Sequence changes in a minibinder against a bacterial DUF2478 domain-containing protein

The target was a bacterial DUF2478 domain-containing protein.

Target sequence: MMASPQVLIITGEIETGKTSLCLEIAGIAREAGIKVAGILSPGVFQENDKIAIDVLNLKNWERQRLAELRDHRQSGLVTQRWSFIPEAVYWGNQILKDVTPCDLFLLDELGPLEFHRNQGWVSGFEAVERGDYQAALLVIRPSLLGEAARRWEITRVIDLSDPLLTPMTGKDLFETLIFQ

Starting binder sequence: MDLSHEHLKKIIEKMKNKEDREIGEIVLSQLVTVHEMLYNVDKMEASEEGEELEDKLDKMEKELYKIMRILVRRNQ

This is the structural model for those sequences.
Amino acid sequence: MMASPQVLIITGEIETGKTSLCLEIAGIAREAGIKVAGILSPGVFQENDKIAIDVLNLKNWERQRLAELRDHRQSGLVTQRWSFIPEAVYWGNQILKDVTPCDLFLLDELGPLEFHRNQGWVSGFEAVERGDYQAALLVIRPSLLGEAARRWEITRVIDLSDPLLTPMTGKDLFETLIFQ
Amino acid sequence: MDLSHEHLKKIIEKMKNKEDREIGEIVLSQLVTVHEMLYNVDKMEASEEGEELEDKLDKMEKELYKIMRILVRRNQ
């Protein structure tokens, strides 16, 4: 039996560069011949205000609009701040069904939809639990770390709000991972 | 208390300055509370009130981490 997969959480307060770190390590890992798969959720900004969220497929770099700022009269697939596009959620889940097996599985972000409502990246939960990867990097906000720890055996928490930890580069993080 | 809070608790316990340890314990307690409140607001139905509460809690979270960084830095 192969060694147990590593499950790492990237966390930190909002706007600490969690998605940028994931993009950086994905590039470095790919250059090192590591099979990278997953989705990232880069923000779309207008004059320093985040106005939308996209979903990005790491295998082929395809990108779709995932969410826009919620009008407070909207219902459906919403969080307090965001209204999600069902077709993009379906598309991302189709990607997530095929991400494993891989070497490095990146999933940015698992949030209230997933943990509280069993919506959003439901296929992502399945992929994490299947364990057909050597390392998974999951972006999860601090308020949800308790939920994540109840669900999975966490190898390491990388807290970008940690006062002793200067923000690490994707190279620094990649060098801490063990690939067979 | 989660893995991140336990890590901060250990950092606070190692601070050499007693007054800074005491302040750090209060800040950590408040951060734990803010994270619990964020968790709960995320379970609420979306509303204008929920969005406003989440915004305030996010700002409080940022300020508490800022204070923690100041305390840690001056005890290094």
């Amino acid at each position: 039996m192969m060694a147990s997969p590593q499950v790492l959480i990237i966390t930190g307060e909002i706007e600490t560069g969690k998605t940028s770190l994931c993009l950086e390590i994905a590039g470095i890992a790919r250059e090192a011949g590591i099979k990278v798969a997953g989705i990232l959720s880069p923000g779309v900004f207008q004059e320093n205000d985040k106005i939308a969220i996209d979903v990005l497929n790491l295998k082929n770099w395809e990108r779709q609009r995932l969410a826009e700022l919620r009008d407070h009269r909207q219902s459906g697939l919403v969080t307090q701040r965001w209204s999600f596009i069902p077709e993009a959620v379906y598309w991302g889940n189709q990607i997530l069904k095929d991400v494993t097996p891989c070497d490095l599985f990146l999933l940015d972000e698992l949030g209230p939809l997933e943990f509280h409502r069993n919506q959003g990246w439901v296929s992502g939960f399945e992929a994490v639990e299947r364990g057909d990867y050597q390392a998974a990097l999951l972006v999860i906000r601090p308020s949800l770390l308790g939920e994540a720890a109840r669900r999975w055996e966490i190898t390491r928490v990388i807290d970008l709000s940690d006062p002793l930890l200067t923000p690490m580069t994707g190279k620094d993080l990649f060098e801490t991972l063990i690939f067979q | 208390m989660d893995l991140s809070h336990e890590h901060l608790k250990k950092i606070i316990e190692k601070m050499k300055n007693k007054e800074d340890r005491e302040i750090g314990e209060i800040v950590l307690s408040q951060l734990v509370t803010v994270h619990e409140m964020l968790y709960n607001v995320d379970k609420m139905e979306a509303s204008e009130e929920g969005e406003e509460l989440e915004d305030k809690l996010d700002k409080m979270e940022k300020e508490l981490y800022k204070i923690m960084r100041i305390l840690v830095r001056r005890n290094q």

All structures and effects reported here came from computational prediction of the interface, not from measurement.

1. With the starting design as the reference, changing binder G to A at position 50 and R to L at position 69 greatly lowered predicted affinity. Both sites lay in helix 3, where G50 had grazed target Q80, and R69 had formed a salt bridge with target E13 and rested against P163. Leucine could not supply that charge pair, but the variant had no reliable docked structure to confirm this explanation.

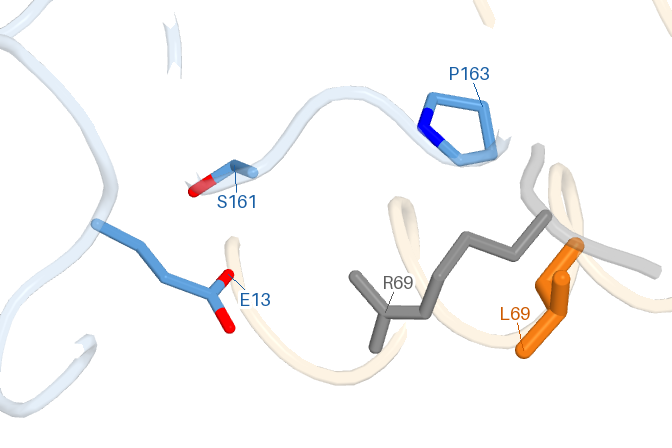
R to L at position 69 (old side chain gray, new orange), with target E13, S161 and P163 in blue. Each close-up shows one of several predicted models, with close polar atoms joined by dashes; a bond that most other predictions lack is treated as absent in the text.

2. For K to A at position 43 and E to V at position 51, predicted binding deteriorated relative to the reference. In helix 2, alanine kept the lysine's contact with target H116. In helix 3, valine lay against target Q80 and R81, but lacked the glutamate's salt bridge to target R70 and backbone hydrogen bond to Q80. These losses may have outweighed new contacts from binder Y39 and M68.

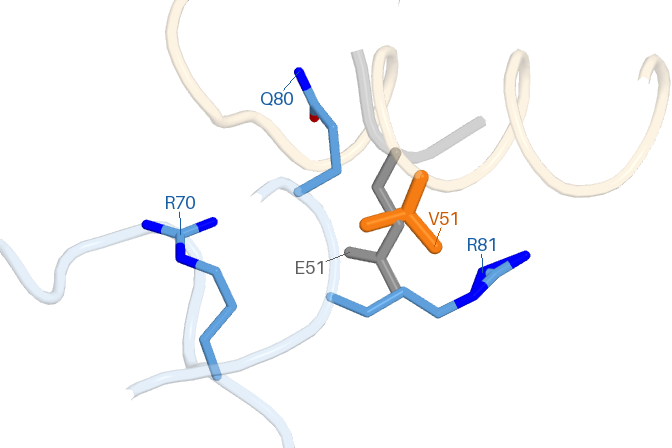
E to V at position 51, with target R70, Q80 and R81.

3. Against the reference, S to Q at position 4 with K to A at position 43 won on predicted binding, and both changes were carried forward. In helix 1, serine had hydrogen-bonded to target D159, whereas the longer glutamine reached the backbone of target P142 and touched L145. A43 again met target H116, and binder E51 exchanged its salt bridge to target R70 for a hydrogen bond to H72. Since A43 also appeared in trial 2, Q4 seemed the likelier contributor, although neither was tested alone.

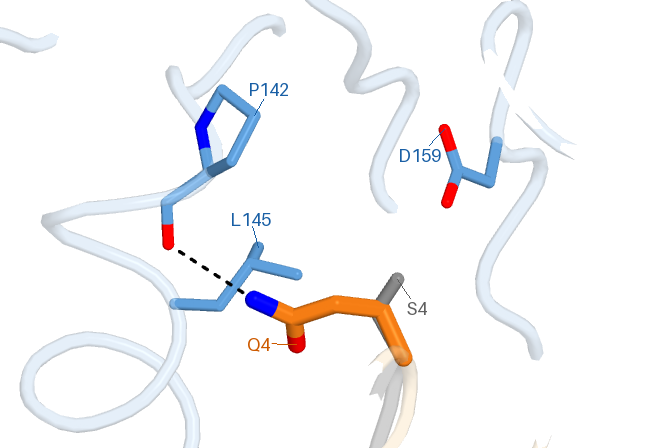
S to Q at position 4, with target P142, L145 and D159.

4. Where L to P at position 38 and A to L at position 43 were introduced, modelled affinity fell sharply. L38 had only brushed target S143, and A43 had contacted target H116. No dependable binding pose emerged. Proline may have disrupted helix 2, or the branched leucine may have fitted poorly beside H116.

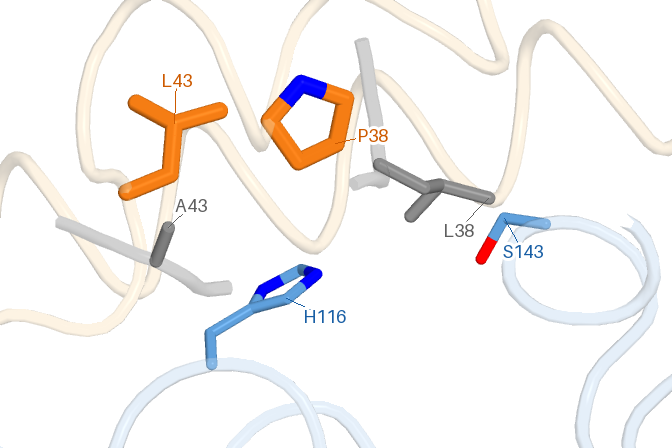
A to L at position 43 and L to P at position 38, with target H116 and S143.

5. The variant with Q to Y at position 4 and K to D at position 62 was predicted to bind much more weakly than the reference. Tyrosine contacted target T11, P142, L145 and D159, hydrogen-bonding to D159 instead of the P142 backbone. In helix 3, aspartate lost the lysine's salt bridge to target E13 and hydrogen bond to the I14 backbone. Repulsion from E13 may have added to the cost.

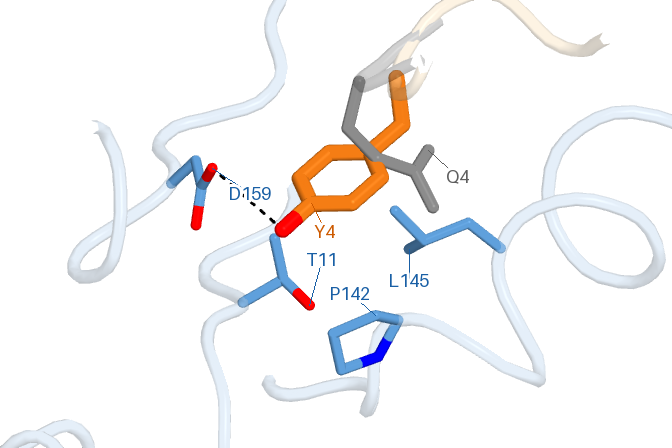
Q to Y at position 4, with target T11, P142, L145 and D159.

6. With the reference as the baseline, E to M at position 54 and D to H at position 58 lowered predicted affinity. In helix 3, M54 lay against target Q80 without the former salt bridge to R141, while H58 made fuller contact with target I14 than aspartate had. Binder K62 lost its hold on I14. The added packing apparently did not repay the lost polar contacts.

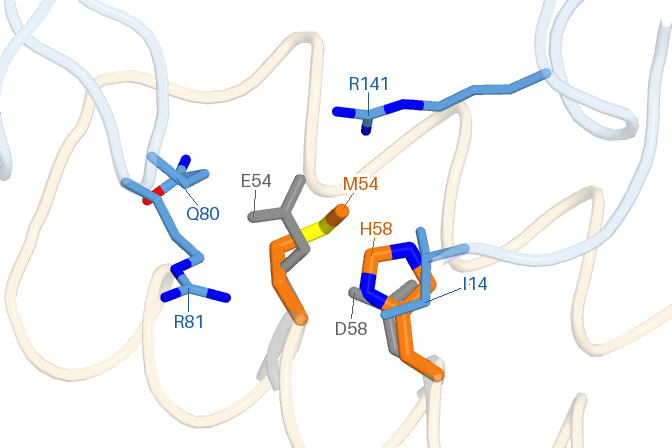
E to M at position 54 and D to H at position 58, with target I14, Q80, R81 and R141.

7. For E to P at position 45 and D to I at position 55, predicted binding improved, and this variant became the reference. P45, in the loop between helices 2 and 3, kept the backbone hydrogen bond to target Q80. I55, in helix 3, replaced a salt bridge to target R81 with packing, and binder E51 regained its salt bridge to target R70. Proline may have stiffened the loop, and isoleucine may have suited the arginine's aliphatic stem, but their effects were not separated.

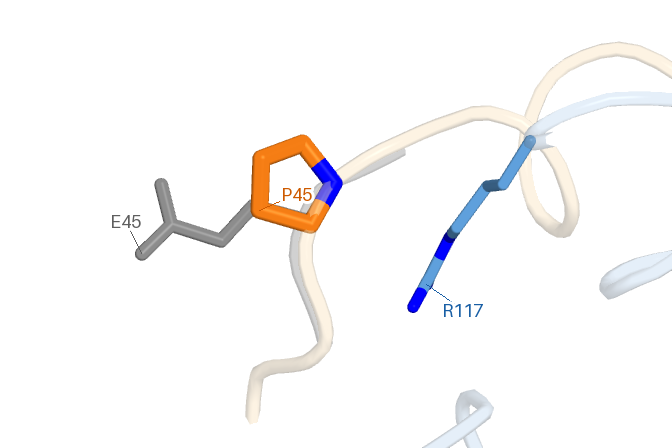
E to P at position 45, with target R117.

8. Against the reference, S to L at position 47 with I to T at position 55 lost heavily on predicted binding. The backbone of loop residue S47 had hydrogen-bonded to target R70 and Q80, which leucine scarcely reached. T55 hydrogen-bonded to target R81, but the salt bridges from binder D42 to target R141 and binder E51 to target R70 disappeared. This suggested that the loop and its flanks had shifted.

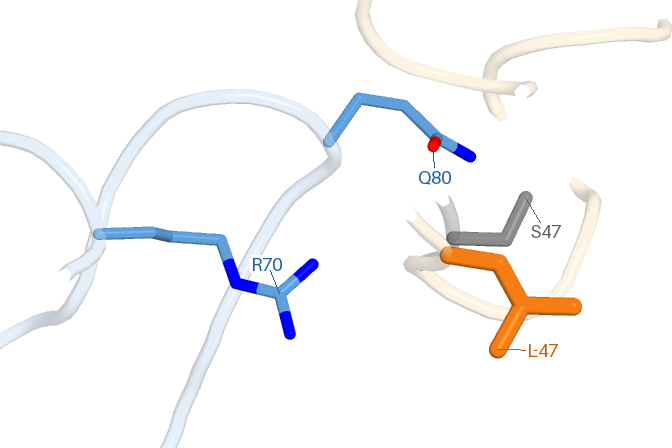
S to L at position 47, with target R70 and Q80.

9. Where Y to K at position 39 and E to M at position 51 were introduced, computed affinity dropped steeply. In helix 2, Y39 had nestled against target H116, L144 and E147 and hydrogen-bonded to E147, whereas lysine contacted only H116 and S143. M51 kept the backbone bond to target Q80 but lost the salt bridge to R70. Removal of either the ring or the acid could have contributed.

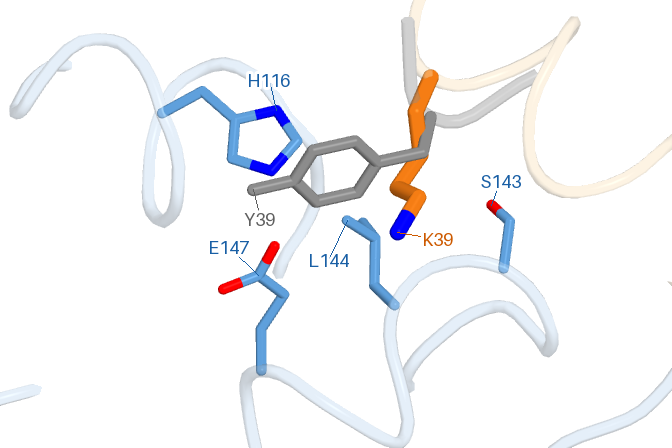
Y to K at position 39, with target H116, S143, L144 and E147.

10. The variant with G to A at position 50 and R to E at position 69 was expected to bind far more weakly than the reference. It could not be placed reliably on the target. Glutamate would put a like charge near target E13, the arginine's former partner. As in trial 1, however, the added methyl group near target Q80 remained an alternative cause.

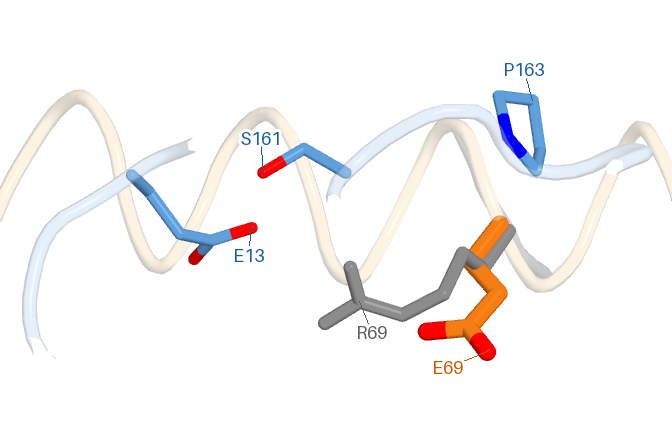
R to E at position 69, overlaid on the earlier design's pose, with target E13, S161 and P163.

11. Changing E to Q at both positions 48 and 51 kept predicted affinity near the reference level, and the changes were not retained. Q48, at the start of helix 3, still rested on target H72. Q51 replaced the salt bridge to target R70 with hydrogen bonds to the R70 and Q80 backbones, and kept its own backbone bond to Q80. Neutral polar contacts apparently could substitute for the charge.

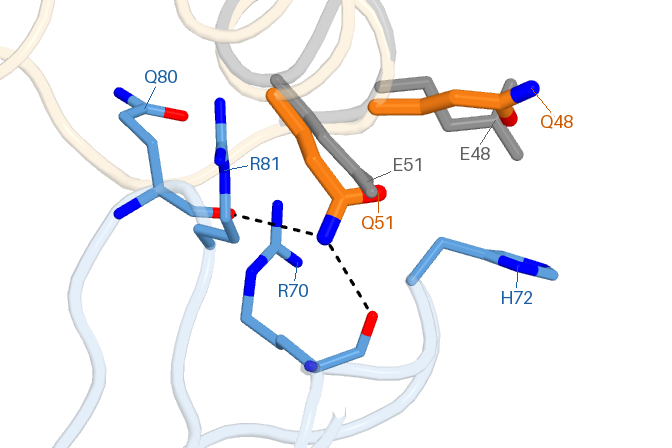
E to Q at positions 51 and 48, with target R70, H72, Q80 and R81.

12. For I to K at position 11 and L to S at position 38, predicted binding deteriorated severely relative to the reference. I11, in helix 1, had made a hydrophobic contact with target L164, while L38 had hardly met target S143. The variant's placement was uncertain. Both changes removed hydrophobic side chains, possibly weakening the interface or the binder's own fold.

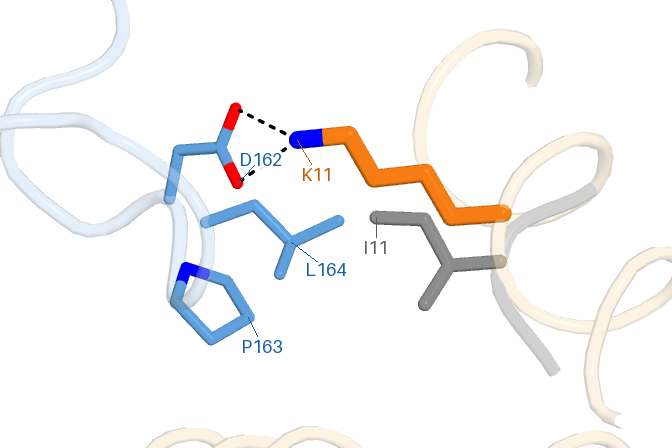
I to K at position 11, with target D162, P163 and L164.

13. Against the reference, E to Q at position 48 with G to L at position 50 lost by a wide margin on modelled binding. Q48 kept its contact with target H72. Leucine pressed against target Q80, which glycine had only skimmed, and binder E51 lost its backbone bond to that residue. Because Q48 had been tolerated in trial 11, bulk at position 50 was the more plausible cause.

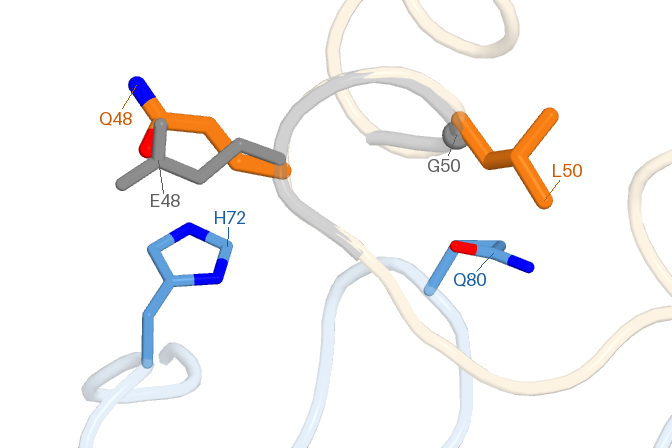
E to Q at position 48 and G to L at position 50, with target H72 and Q80.

14. Where E to R at position 48 and K to S at position 62 were introduced, predicted affinity was roughly preserved, and the reference stayed unchanged. R48 still contacted target H72 despite the reversed charge. Serine gave up the lysine's contacts with target I14 and replaced the salt bridge to E13 with a hydrogen bond. A positive charge at position 62 therefore seemed dispensable.

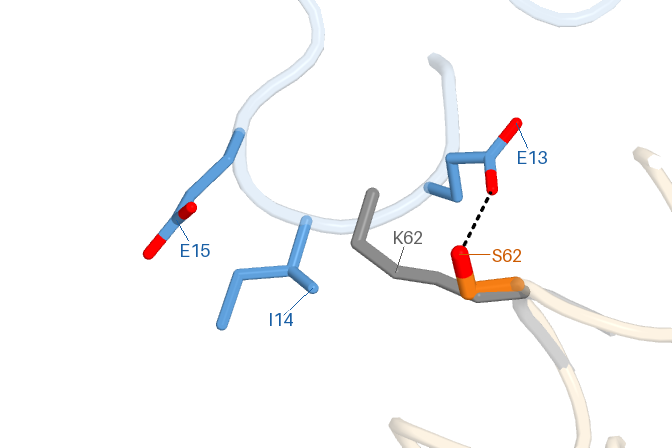
K to S at position 62, with target E13, I14 and E15.

15. The variant with H to E at position 35 and K to R at position 56 was predicted to bind much more weakly than the reference. In helix 2, histidine had sat against target P142 and S143, which glutamate hardly contacted. Binder Q4 also moved from target P142 and L145 to V157 and D159. Neither residue at position 56, in helix 3, engaged the target consistently, so position 35 seemed more likely responsible.

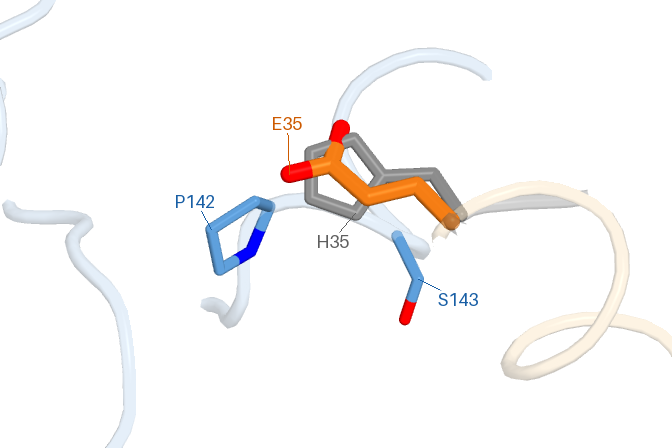
H to E at position 35, with target P142 and S143.

16. With the reference as the baseline, L to N at position 38 and M to F at position 68 greatly lowered computed affinity. Position 38 remained marginal to target S143. In helix 3, F68 lost the methionine's faint contact with target P163, and binder V72 parted from target L164. These small differences did not explain so large an effect, and disturbed packing within the binder was one possibility.

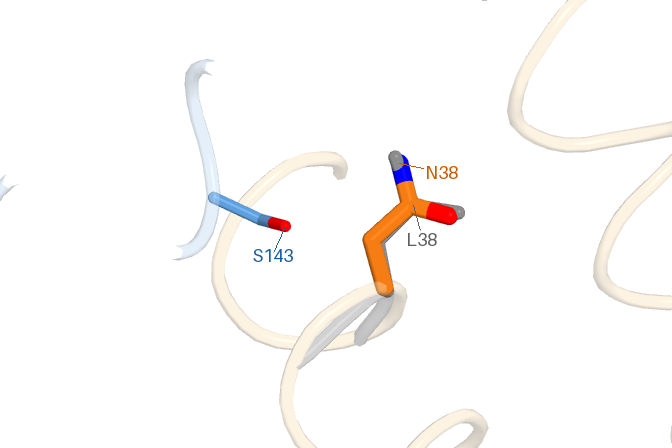
L to N at position 38, with target S143.

17. For E to R at position 54 and R to M at position 69, predicted binding deteriorated sharply relative to the reference. No trustworthy complex was obtained. The changes removed the salt-bridge partners of target R141 and E13, respectively, and R54 may also have been repelled by target R81 and R141.

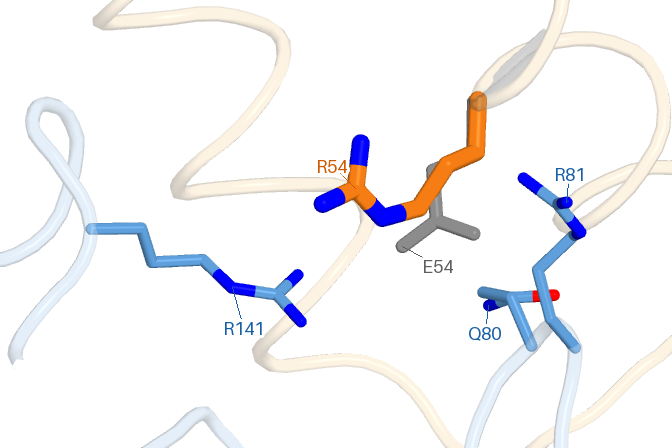
E to R at position 54, overlaid on the earlier design's pose, with target Q80, R81 and R141.

18. Against the reference, E to T at position 48 with E to F at position 61 lost heavily on predicted binding. These helix 3 glutamates had contacted target H72 and E13, respectively. The variant's binding mode was unresolved, so contacts offered no explanation. Earlier tolerance at position 48 cast suspicion on the bulky phenylalanine, although threonine might have destabilized the helix.

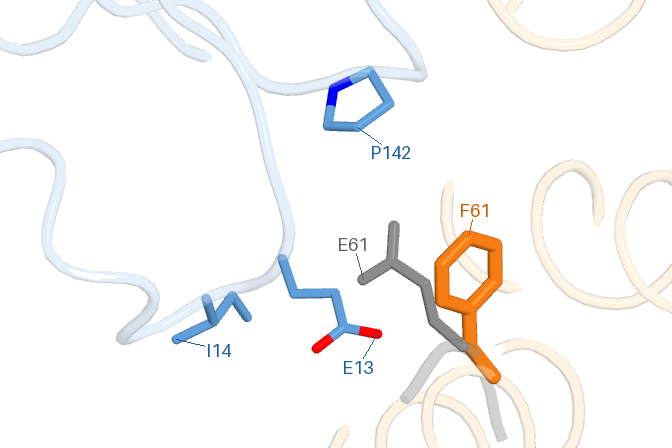
E to F at position 61, with target E13, I14 and P142.

The best design overall came from trial 7 and was predicted to bind far better than the starting design, with a confidently modelled interface. It carried S to Q at position 4, K to A at position 43, E to P at position 45 and D to I at position 55.

Final binder sequence: MDLQHEHLKKIIEKMKNKEDREIGEIVLSQLVTVHEMLYNVDAMPASEEGEELEIKLDKMEKELYKIMRILVRRNQ

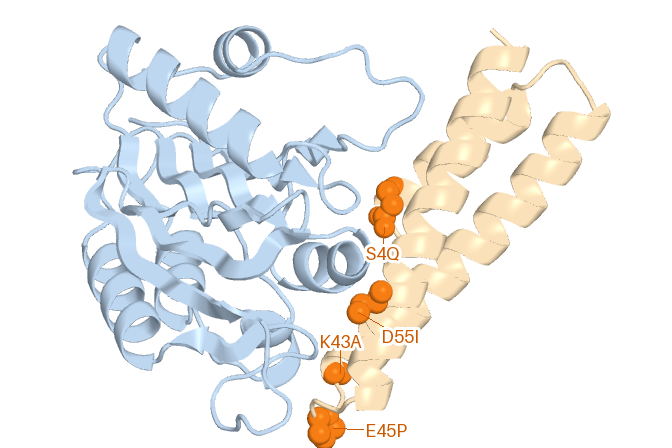
The final complex, with the target pale blue, the binder pale orange and the side chains that differ from the start as orange spheres.

The predictions favored a binder whose backbone, between positions 41 and 51, hydrogen-bonded to target Q80 and R70, with proline at 45 and small residues at 43, 47 and 50. Around this segment, the preferred design set acidic D42, E51, E54 and D58 against the target's arginines, and I55 against target R81. The rings of binder H35 and Y39, together with Q4, covered the target stretch from P142 to E147. Hydrophobic binder L8, I11 and V72 met target P163 and L164, while binder R69 paired with target E13. Glutamine or arginine at binder position 48, glutamine at 51 and serine at 62 appeared tolerable.

Although paired changes left individual effects uncertain, the predictions disfavored enlarging binder S47 or G50 and replacing H35, L38, Y39, E54 or R69. They also argued against lysine at position 11, a hydrophobic residue at 51, phenylalanine at 61, and an acid at 62 or 69 facing target E13.